Biochemist: An isoleucine in one strand of this target offers an antibody both its backbone and its hydrophobic side chain. The target is an RNA-binding protein from a Deltaproteobacteria bacterium: MCQSTVYLRKEDGTQEEVLAEVASIIPEGGKLRLISLFGEEKVIDAQIEEIDLLEHKIMVRPLR

The starting antibody Fv is: VH: QVQLVESGGGVVRPGRSLRLSCAASGFTFSKFSMNWVRQAPGKGLEWVAYIYKDGSSKYYRDSVKGRFTISRDDSKNTLYLQMNSLRTEDTAVYYCARANLVDVGLFFIYFIMDVWGLGTTVTVSS VL: DIVMTQSPLSLSVTPGEPASISCRSSQSLEFTPAFNKLDWYLQKPGHSPQLLIYLASRRFSGVPDRFSGSGSGTEYTLKISRVEAEDVGVYYCMQRYLFPYTFGQGTKLEIK

Backbone model:
């Protein structure tokens, strides 16, 4: 299965790509650590909104 | 074989500082995130701080933010807790705990505190 | 902070009989539909804590199968099917949903 891309749904309704080719997600106390296939890591203040495996998309939205 | 041993506890007056050490052996220390957890006399467990394996993220409970600093020295296989401006409510046994990362489905990795140290006692009294 | 409430706080059990410990959280610990971020620990007298159950229901390696965990959302249960003398100690639930991570008050299990 191809790796998924994480997108952030912003409050103004737009979406932005956070990290492509995500291999791992590590929850850290309400934050998410995203790790790409190539080893790039990002920590974001967001929660999972939707996982769409068919489209290889993971939608997240900001924590309040 | 896998072992964590804390040291540096003692009796100090309020406002003073202590540095706790946690010596790791029997595993590759640099591959593991670490926690500090404390237990006041006759009380339950209380999480204190967390450090990611590469040191890029550190998190603290609110009551110790700005006073305590978690750090690690991978060349010495040692975790540290620098405790400044100590208060009587910081009196506890302090445990270090190894965070082992487990694959739990899809892309998700969860950490578990699978190995705990023996604890070191910190007493803050006037 | 997420408040974790255990009941009972103390439990006396005849050897060979079952035991059940409840843990309630002040908000849901469900991180995706399949994961409830709740762990159980045992602290035997004079010892440091040891992990029993993680993600509500997954038994840690080496933990006897008489220990089981269940629950979701805000309600969780640890069960011991047949209590043995070595099970004496204080049991803690712990949420890992949000920082700060928080424990329940503990449930002391004793043998009659």
């Amino acid at each position: 299965m191809c790796q998924s891309t994480v997108y952030l749904r912003k409050e103004d309704g737009t979406q932005e790509e956070v990290l492509a080719e995500v291999a791992s997600i590590i929850p850290e106390g309400g934050k998410l650590r995203l790790i790409s296939l190539f080893g790039e890591e990002k920590v974001i203040d967001a929660q999972i909104e939707e996982i769409d495996l068919l489209e290889h998309k993971i939608m997240v939205r900001p924590l309040r | 074989q896998v072992q964590l041993v804390e040291s540096g506890g003692g009796v100090v007056r309020p406002g003073r500082s202590l540095r706790l050490s946690c010596a790791a052996s029997g595993f590759t220390f640099s591959k593991f995130s670490m926690n500090w957890v404390r237990q006041a006399p006759g009380k339950g467990l209380e999480w204190v701080a967390y450090i990611y394996k590469d040191g890029s993220s550190k998190y603290y409970r609110d009551s110790v933010k700005g006073r305590f600093t978690i750090s690690r020295d991978d060349s010495k296989n040692t975790l540290y807790l620098q405790m400044n401006s100590l208060r009587t409510e910081d009196t506890a046994v302090y445990y270090c705990a190894r965070a082992n990362l487990v694959d739990v489905g899809l892309f998700f990795i969860y950490f578990i505190m699978d190995v705990w140290g023996l604890g070191t006692t910190v007493t803050v009294s006037s | 902070d997420i408040v974790m409430t255990q009941s009972p706080l103390s439990l006396s059990v005849t050897p060979g009989e079952p035991a059940s410990i409840s843990c309630r959280s002040s908000q849901s610990l469900e991180f995706t539909p399949a994961f409830n971020k709740l762990d159980w620990y045992l602290q035997k007298p004079g010892h440091s804590p040891q992990l029993l159950i993680y993600l509500a229901s997954r038994r840690f390696s080496g933990v006897p199968d008489r220990f089981s965990g269940s629950g979701s959302g805000t309600e969780y249960t640890l069960k011991i099917s047949r209590v043995e003398a070595e099970d004496v100690g204080v049991y803690y639930c712990m949420q890992r949903y949000l920082f700060p991570y928080t424990f329940g008050q503990g449930t002391k299990l004793e043998i009659k």

How do they meet?

Structural biologist: That isoleucine, target I25, makes backbone hydrogen bonds with CDR-H3. CDR-H2 faces target E28, R33 and E41, while the light chain covers target P27 through G30. Numbering is sequential along each chain. These structures, and every verdict on binding, are computed rather than measured.

Biochemist: What happens with heavy-chain Y59->E and light-chain L98->D?

Structural biologist: A large predicted loss. In CDR-H2, the tyrosine hydrogen-bonds to target E28 and rests against E28 and K31; in CDR-L3, the leucine grazes target G29 and G30. The mutant cannot be placed reliably, so repulsion between the new acids and target E28 is only an inference.

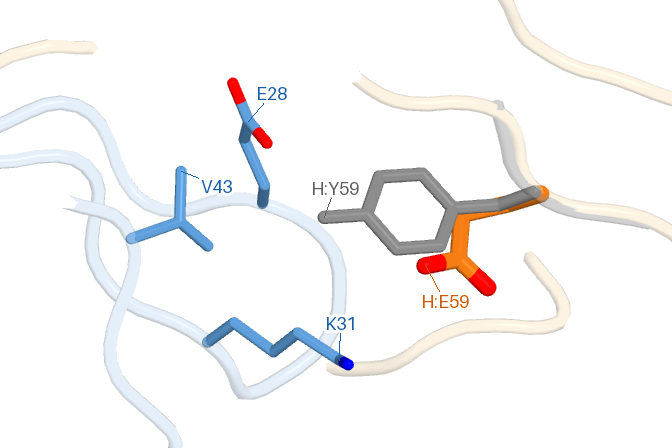
Heavy-chain Y59->E overlaid on the starting pose, with the old side chain gray, the new one orange, and target E28, K31 and V43 blue. Only one of the repeated predictions is pictured each time, with dashes for its possible hydrogen bonds; the description keeps to bonds found in a majority of the models.

Biochemist: And heavy-chain Y59->T with heavy-chain L106->N?

Structural biologist: That ranks far worse, with no dependable binding geometry. It removes the same ring, plus a CDR-H3 leucine lying against target L53. Either polar replacement could cost packing.

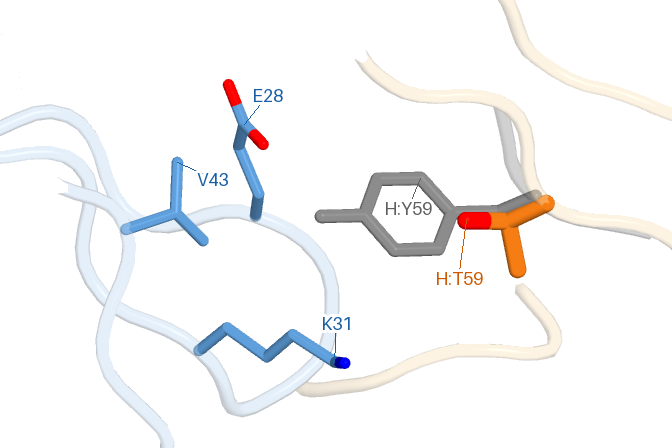
Heavy-chain Y59->T overlaid on the starting pose, near target E28 and K31.

Biochemist: What about heavy-chain Y52->Q alone?

Structural biologist: It is predicted to be severely damaging. This CDR-H2 tyrosine leans on target R33 and hydrogen-bonds to target E41. With glutamine the pose is uncertain, suggesting that the starting interface depends on that support.

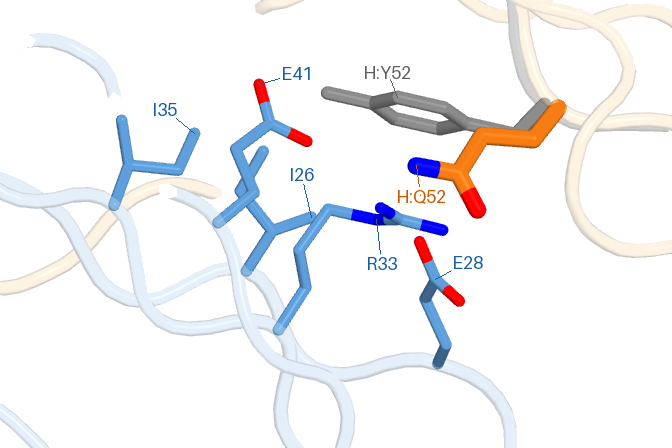
Heavy-chain Y52->Q overlaid on the starting pose, near target R33, I35 and E41.

Biochemist: How does heavy-chain F107->N fare with light-chain Y101->H?

Structural biologist: Predicted affinity decreases sharply. The CDR-H3 phenylalanine pairs backbones with target I25 and nestles among I25, L53 and I58. The CDR-L3 tyrosine touches target G29 and bonds to its backbone. Asparagine probably suits the hydrophobic patch poorly, but no convincing complex emerges, and either mutation could be responsible.

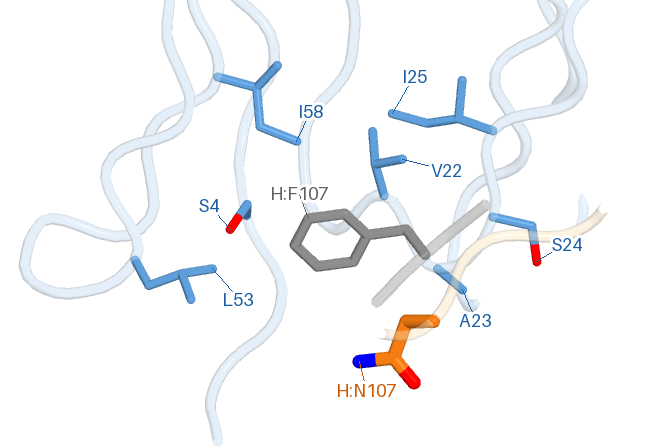
Heavy-chain F107->N overlaid on the starting pose, near target I25, L53 and I58.

Biochemist: What do heavy-chain D103->R and I109->E do in CDR-H3?

Structural biologist: They bring a large predicted gain, and both are carried forward. The aspartate has no steady partner, whereas arginine hydrogen-bonds to target S24 and the A23 backbone. Glutamate trades isoleucine's packing against target S24 and I26 for a hydrogen bond to S24, keeping the backbone pairing with I25. Long polar side chains may suit this exposed strand, though neither earns separate credit.

Elsewhere, heavy-chain Y50 replaces heavy-chain Y59 in bonding to target E28. Heavy-chain S56 releases target R33, and light-chain T32 leaves target I48.

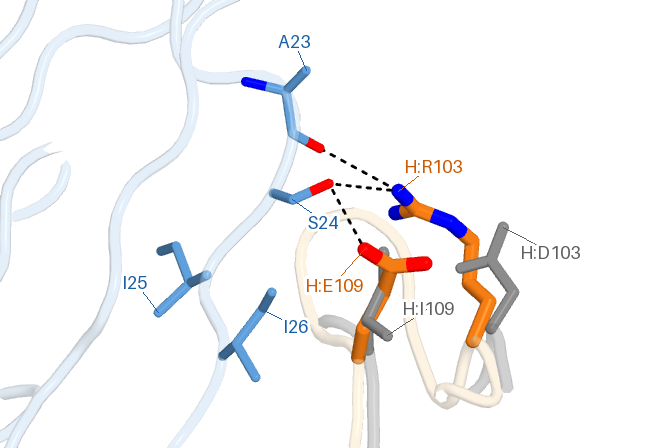
Heavy-chain D103->R and I109->E beside target A23 through I26.

Biochemist: From there, what about heavy-chain L101->F?

Structural biologist: It is predicted to impair binding greatly. In the best design so far, this CDR-H3 leucine sits against target I26. A rigid, larger ring may not fit, although the mutant's placement is too uncertain to show a clash.

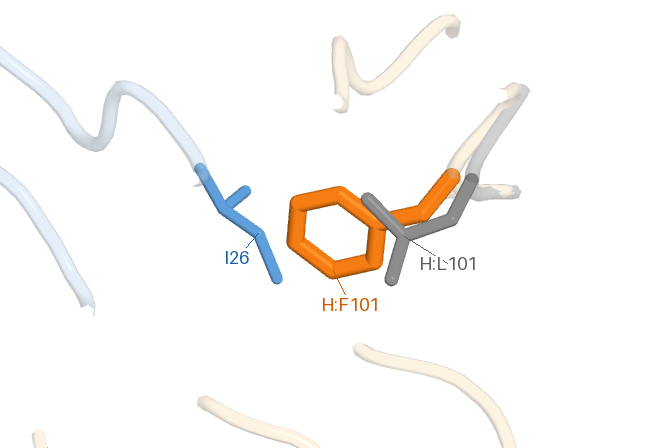
Heavy-chain L101->F overlaid on the earlier pose, near target I26.

Biochemist: And heavy-chain S57->D in CDR-H2?

Structural biologist: It ranks about the same, so serine stays. A hydrogen bond to target R33 becomes a salt bridge, but the new carboxylate also approaches target E28. Attraction and repulsion may cancel, amid several contact shifts elsewhere.

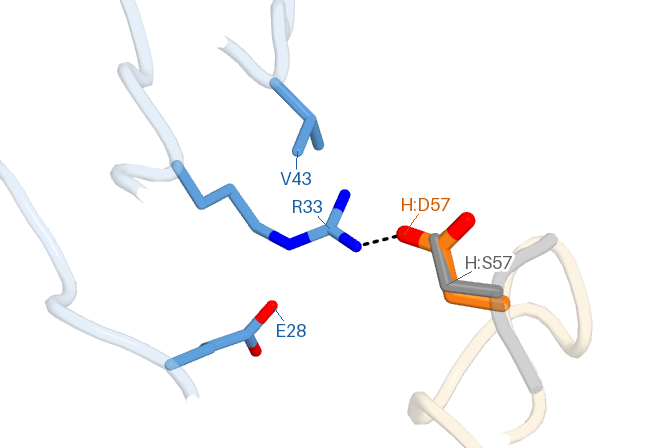
Heavy-chain S57->D beside target E28 and R33.

Biochemist: What follows from light-chain Y97->K and F99->V?

Structural biologist: A steep predicted loss, leaving no trustworthy pose. The original CDR-L3 residues make backbone hydrogen bonds with target G30 and G29 respectively, and the phenylalanine covers target E28 and G29. The replacements still have backbones to offer, so lost packing or altered loop shape seems plausible.

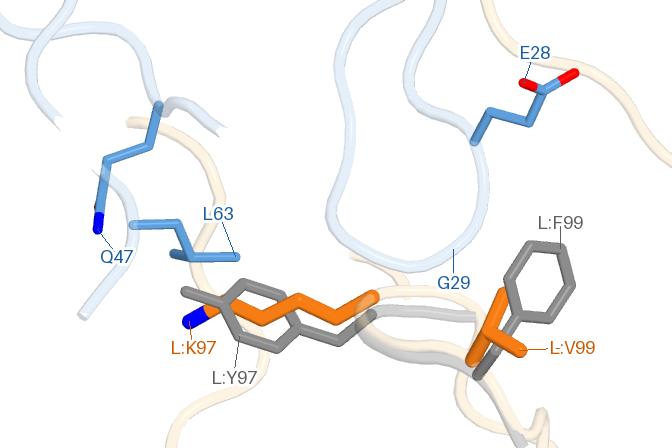
Light-chain Y97->K and F99->V overlaid on the earlier pose, near target E28, G29, Q47 and L63.

Biochemist: How about light-chain K37->L in CDR-L1?

Structural biologist: That is predicted to be advantageous and joins the best design so far. Both side chains contact target P27, but leucine presumably matches its nonpolar ring better, with no charge to keep hydrated. Light-chain T32 also regains contact with target I48.

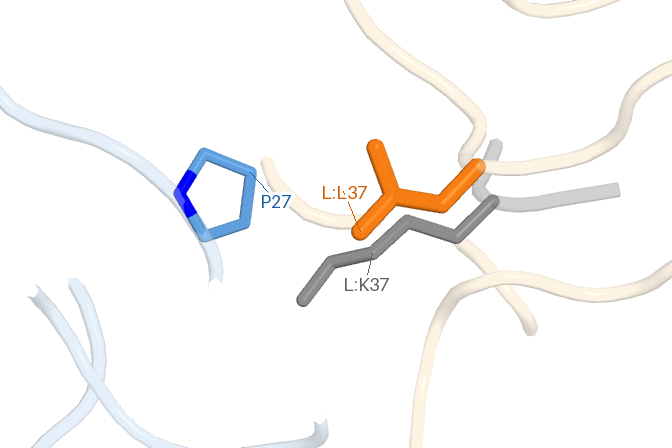
Light-chain K37->L beside target P27.

Biochemist: And heavy-chain L106->I with light-chain F31->L?

Structural biologist: The pair is predicted to be tolerated, but is not kept. Isoleucine only brushes target C2, A23 and L53, where leucine packs against L53. In CDR-L1, the new leucine retains phenylalanine's contact with target P27 but loses L32 and I48. The contacts don't explain why thinner packing leaves the ranking similar.

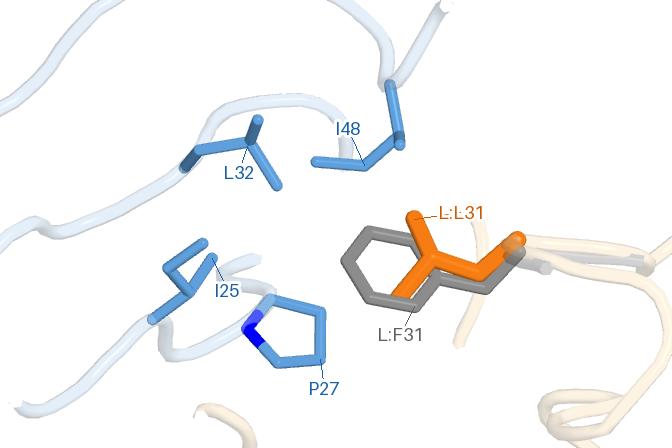
Light-chain F31->L beside target P27, L32 and I48.

Biochemist: What about heavy-chain E109->Y and Y110->W?

Structural biologist: Predicted affinity hardly changes, and neither is adopted. The new tyrosine keeps the packing against target S24 and backbone pairing with I25, but loses the S24 hydrogen bond. Tryptophan settles onto target P27, which its predecessor merely skims. Meanwhile, heavy-chain R103 loses its hydrogen bonds to the target and light-chain L37 leaves target P27, so gains and losses may balance.

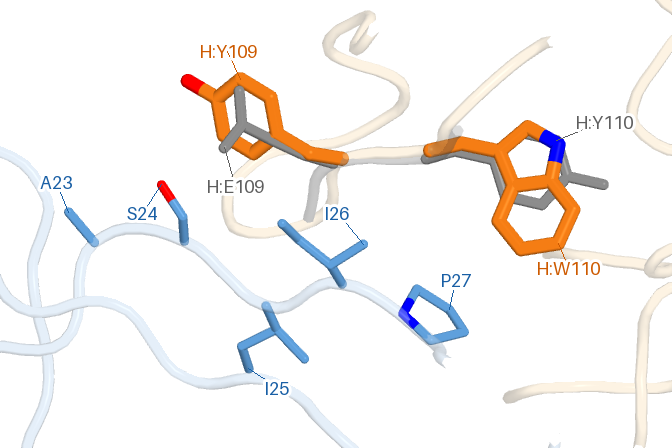
Heavy-chain E109->Y and Y110->W beside target S24, I25 and P27.

Biochemist: And heavy-chain Y110->F with light-chain R96->N?

Structural biologist: This mutant is predicted to improve binding and becomes the best design so far. Phenylalanine turns a glancing contact with target P27 into packing, perhaps because it has no hydroxyl to accommodate. In CDR-L3, arginine scarcely reaches target G29, and asparagine has no lasting contact. Heavy-chain F111 gains packing against target E28, while light-chain Y101 loses its packing against target G29. Either mutation could drive the gain.

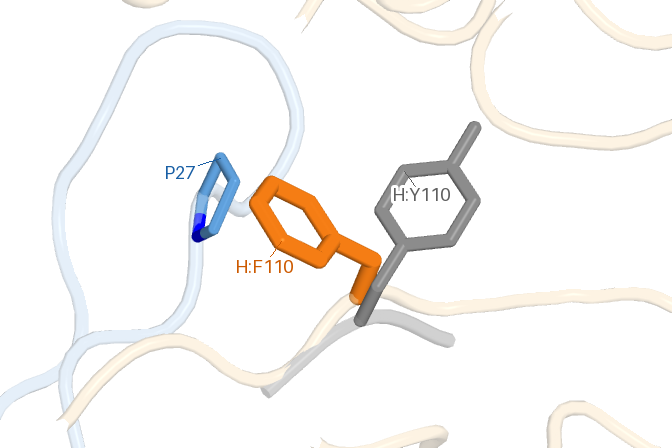
Heavy-chain Y110->F beside target P27.

Biochemist: What does heavy-chain Y52->L do here?

Structural biologist: It is predicted to be neutral, so tyrosine remains. Leucine still lies against target R33 but gives up E41. Heavy-chain D54 also ceases to crowd target E41, and relief of that repulsion may compensate.

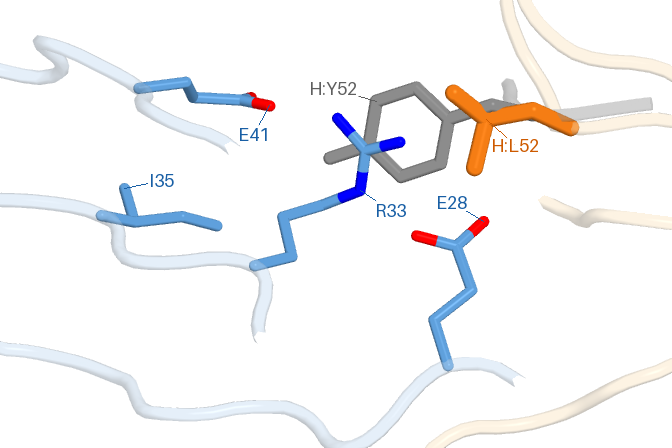
Heavy-chain Y52->L beside target R33, I35 and E41.

Biochemist: And heavy-chain Y52->Q in this background?

Structural biologist: It ranks about level and is not retained. Glutamine keeps contact with target R33 and loses E41. The repulsion at heavy-chain D54 disappears, as does the bond from heavy-chain S57 to target R33. Since this mutation is predicted to damage the starting design badly, the intervening changes probably make the tyrosine dispensable.

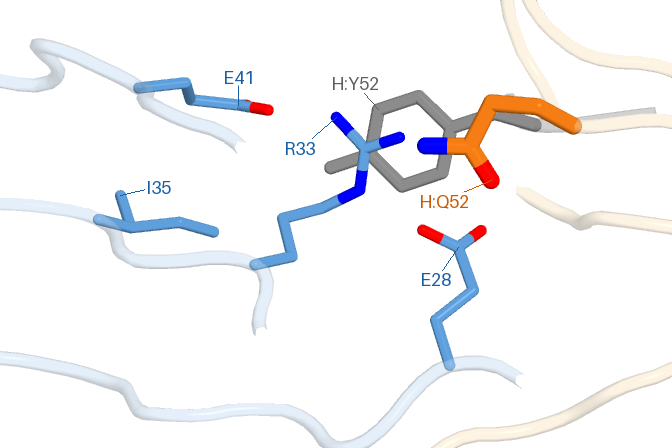
Heavy-chain Y52->Q beside target E28, R33 and E41.

Biochemist: How does light-chain T32->I compare?

Structural biologist: Predicted binding is essentially unchanged, and threonine stays. Both residues reach from CDR-L1 to target I48, so extra hydrophobicity apparently adds little there.

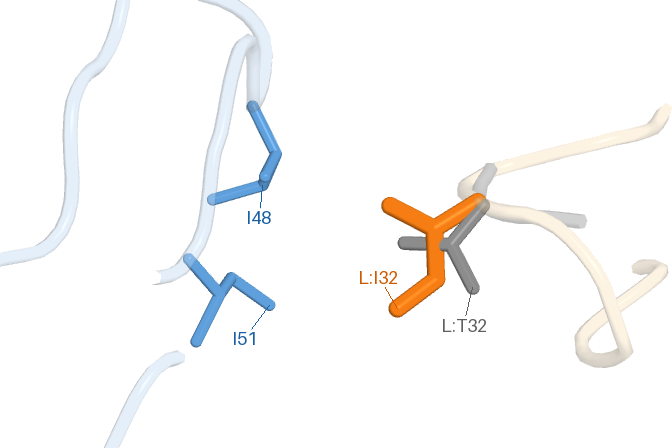
Light-chain T32->I beside target I48 and I51.

Biochemist: What about heavy-chain Y52->R and L106->F?

Structural biologist: There is no clear predicted gain or loss, so neither is kept. Arginine replaces the hydrogen bond to target E41 with a salt bridge, but lies against the positively charged target R33, possibly offsetting the benefit. Phenylalanine contacts target L53 as leucine does.

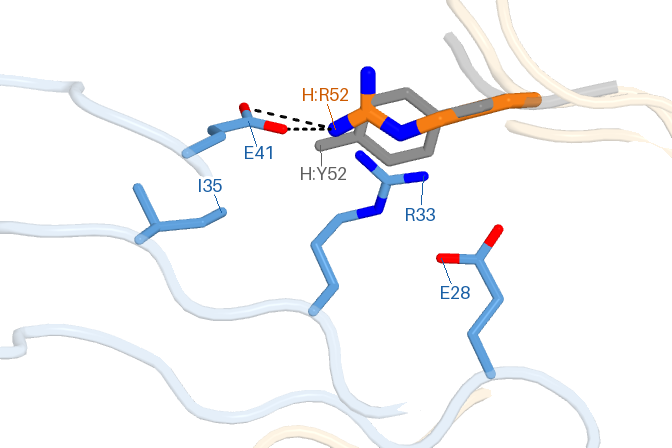
Heavy-chain Y52->R beside target R33 and E41.

Biochemist: And heavy-chain Y59->F with light-chain L98->T?

Structural biologist: They are predicted to be tolerated, without displacing the best design so far. Here the tyrosine only grazes target K31, and phenylalanine finds no stable partner. Threonine exchanges leucine's faint contacts with target G29 and G30 for a hydrogen bond to the G29 backbone, with no evident net benefit.

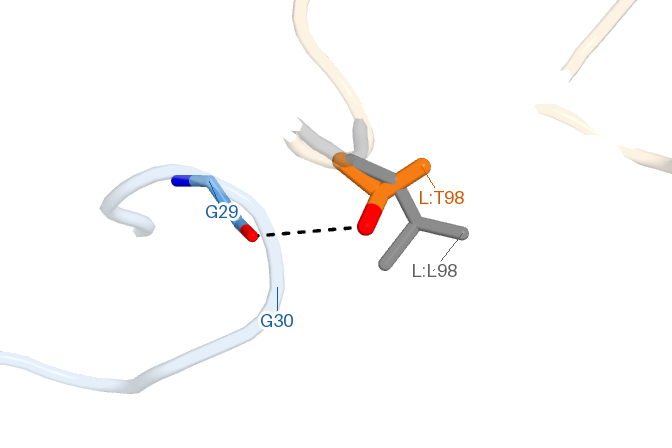
Light-chain L98->T beside target G29 and G30.

Biochemist: Which design ranks best overall?

Structural biologist: The one carrying heavy-chain D103->R, I109->E and Y110->F with light-chain K37->L and R96->N. It ranks far better than the start, and its interface is confidently predicted: VH: QVQLVESGGGVVRPGRSLRLSCAASGFTFSKFSMNWVRQAPGKGLEWVAYIYKDGSSKYYRDSVKGRFTISRDDSKNTLYLQMNSLRTEDTAVYYCARANLVRVGLFFEFFIMDVWGLGTTVTVSS VL: DIVMTQSPLSLSVTPGEPASISCRSSQSLEFTPAFNLLDWYLQKPGHSPQLLIYLASRRFSGVPDRFSGSGSGTEYTLKISRVEAEDVGVYYCMQNYLFPYTFGQGTKLEIK

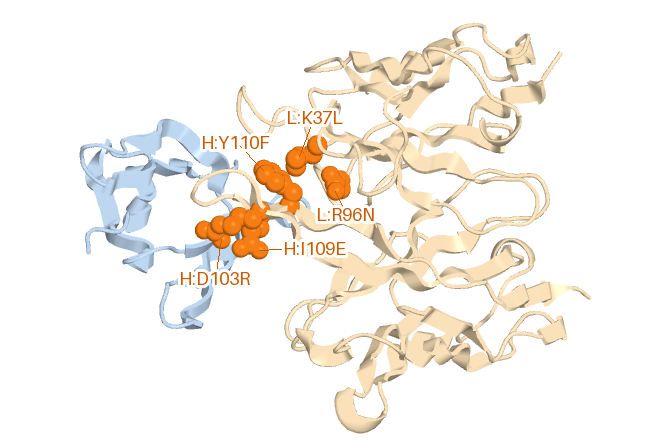
The whole final complex, with the target pale blue, the binder pale orange, and side chains differing from the start as orange spheres.

Biochemist: What does this target want from a binder?

Structural biologist: The predictions favor backbone pairing surrounded by hydrophobic packing. Heavy-chain F107 and E109 pair with target I25, while the rings of heavy-chain F107 and F108 cover the patch of target I25, I48, I51, L53 and I58. Light-chain Y97 and F99, both aromatic, hold the backbone of the target's glycine loop.

Around target P27, they favor nonpolar side chains such as light-chain L37 and, within a paired change, heavy-chain F110. Near target A23 and S24, they favor the polar pair of heavy-chain R103 and E109, although aromatic packing may substitute for those side-chain bonds.

Avoid phenylalanine at heavy-chain 101. Be wary of small polar residues at heavy-chain 106 and 107, or of removing the CDR-L3 aromatics, though that evidence comes from double mutants. Heavy-chain 52 accepts varied side chains in the best design, yet glutamine there is a large predicted loss in the starting one. New salt bridges among target E28, R33 and E41 bring no predicted gain, probably because each added charge also meets a like-charged neighbor.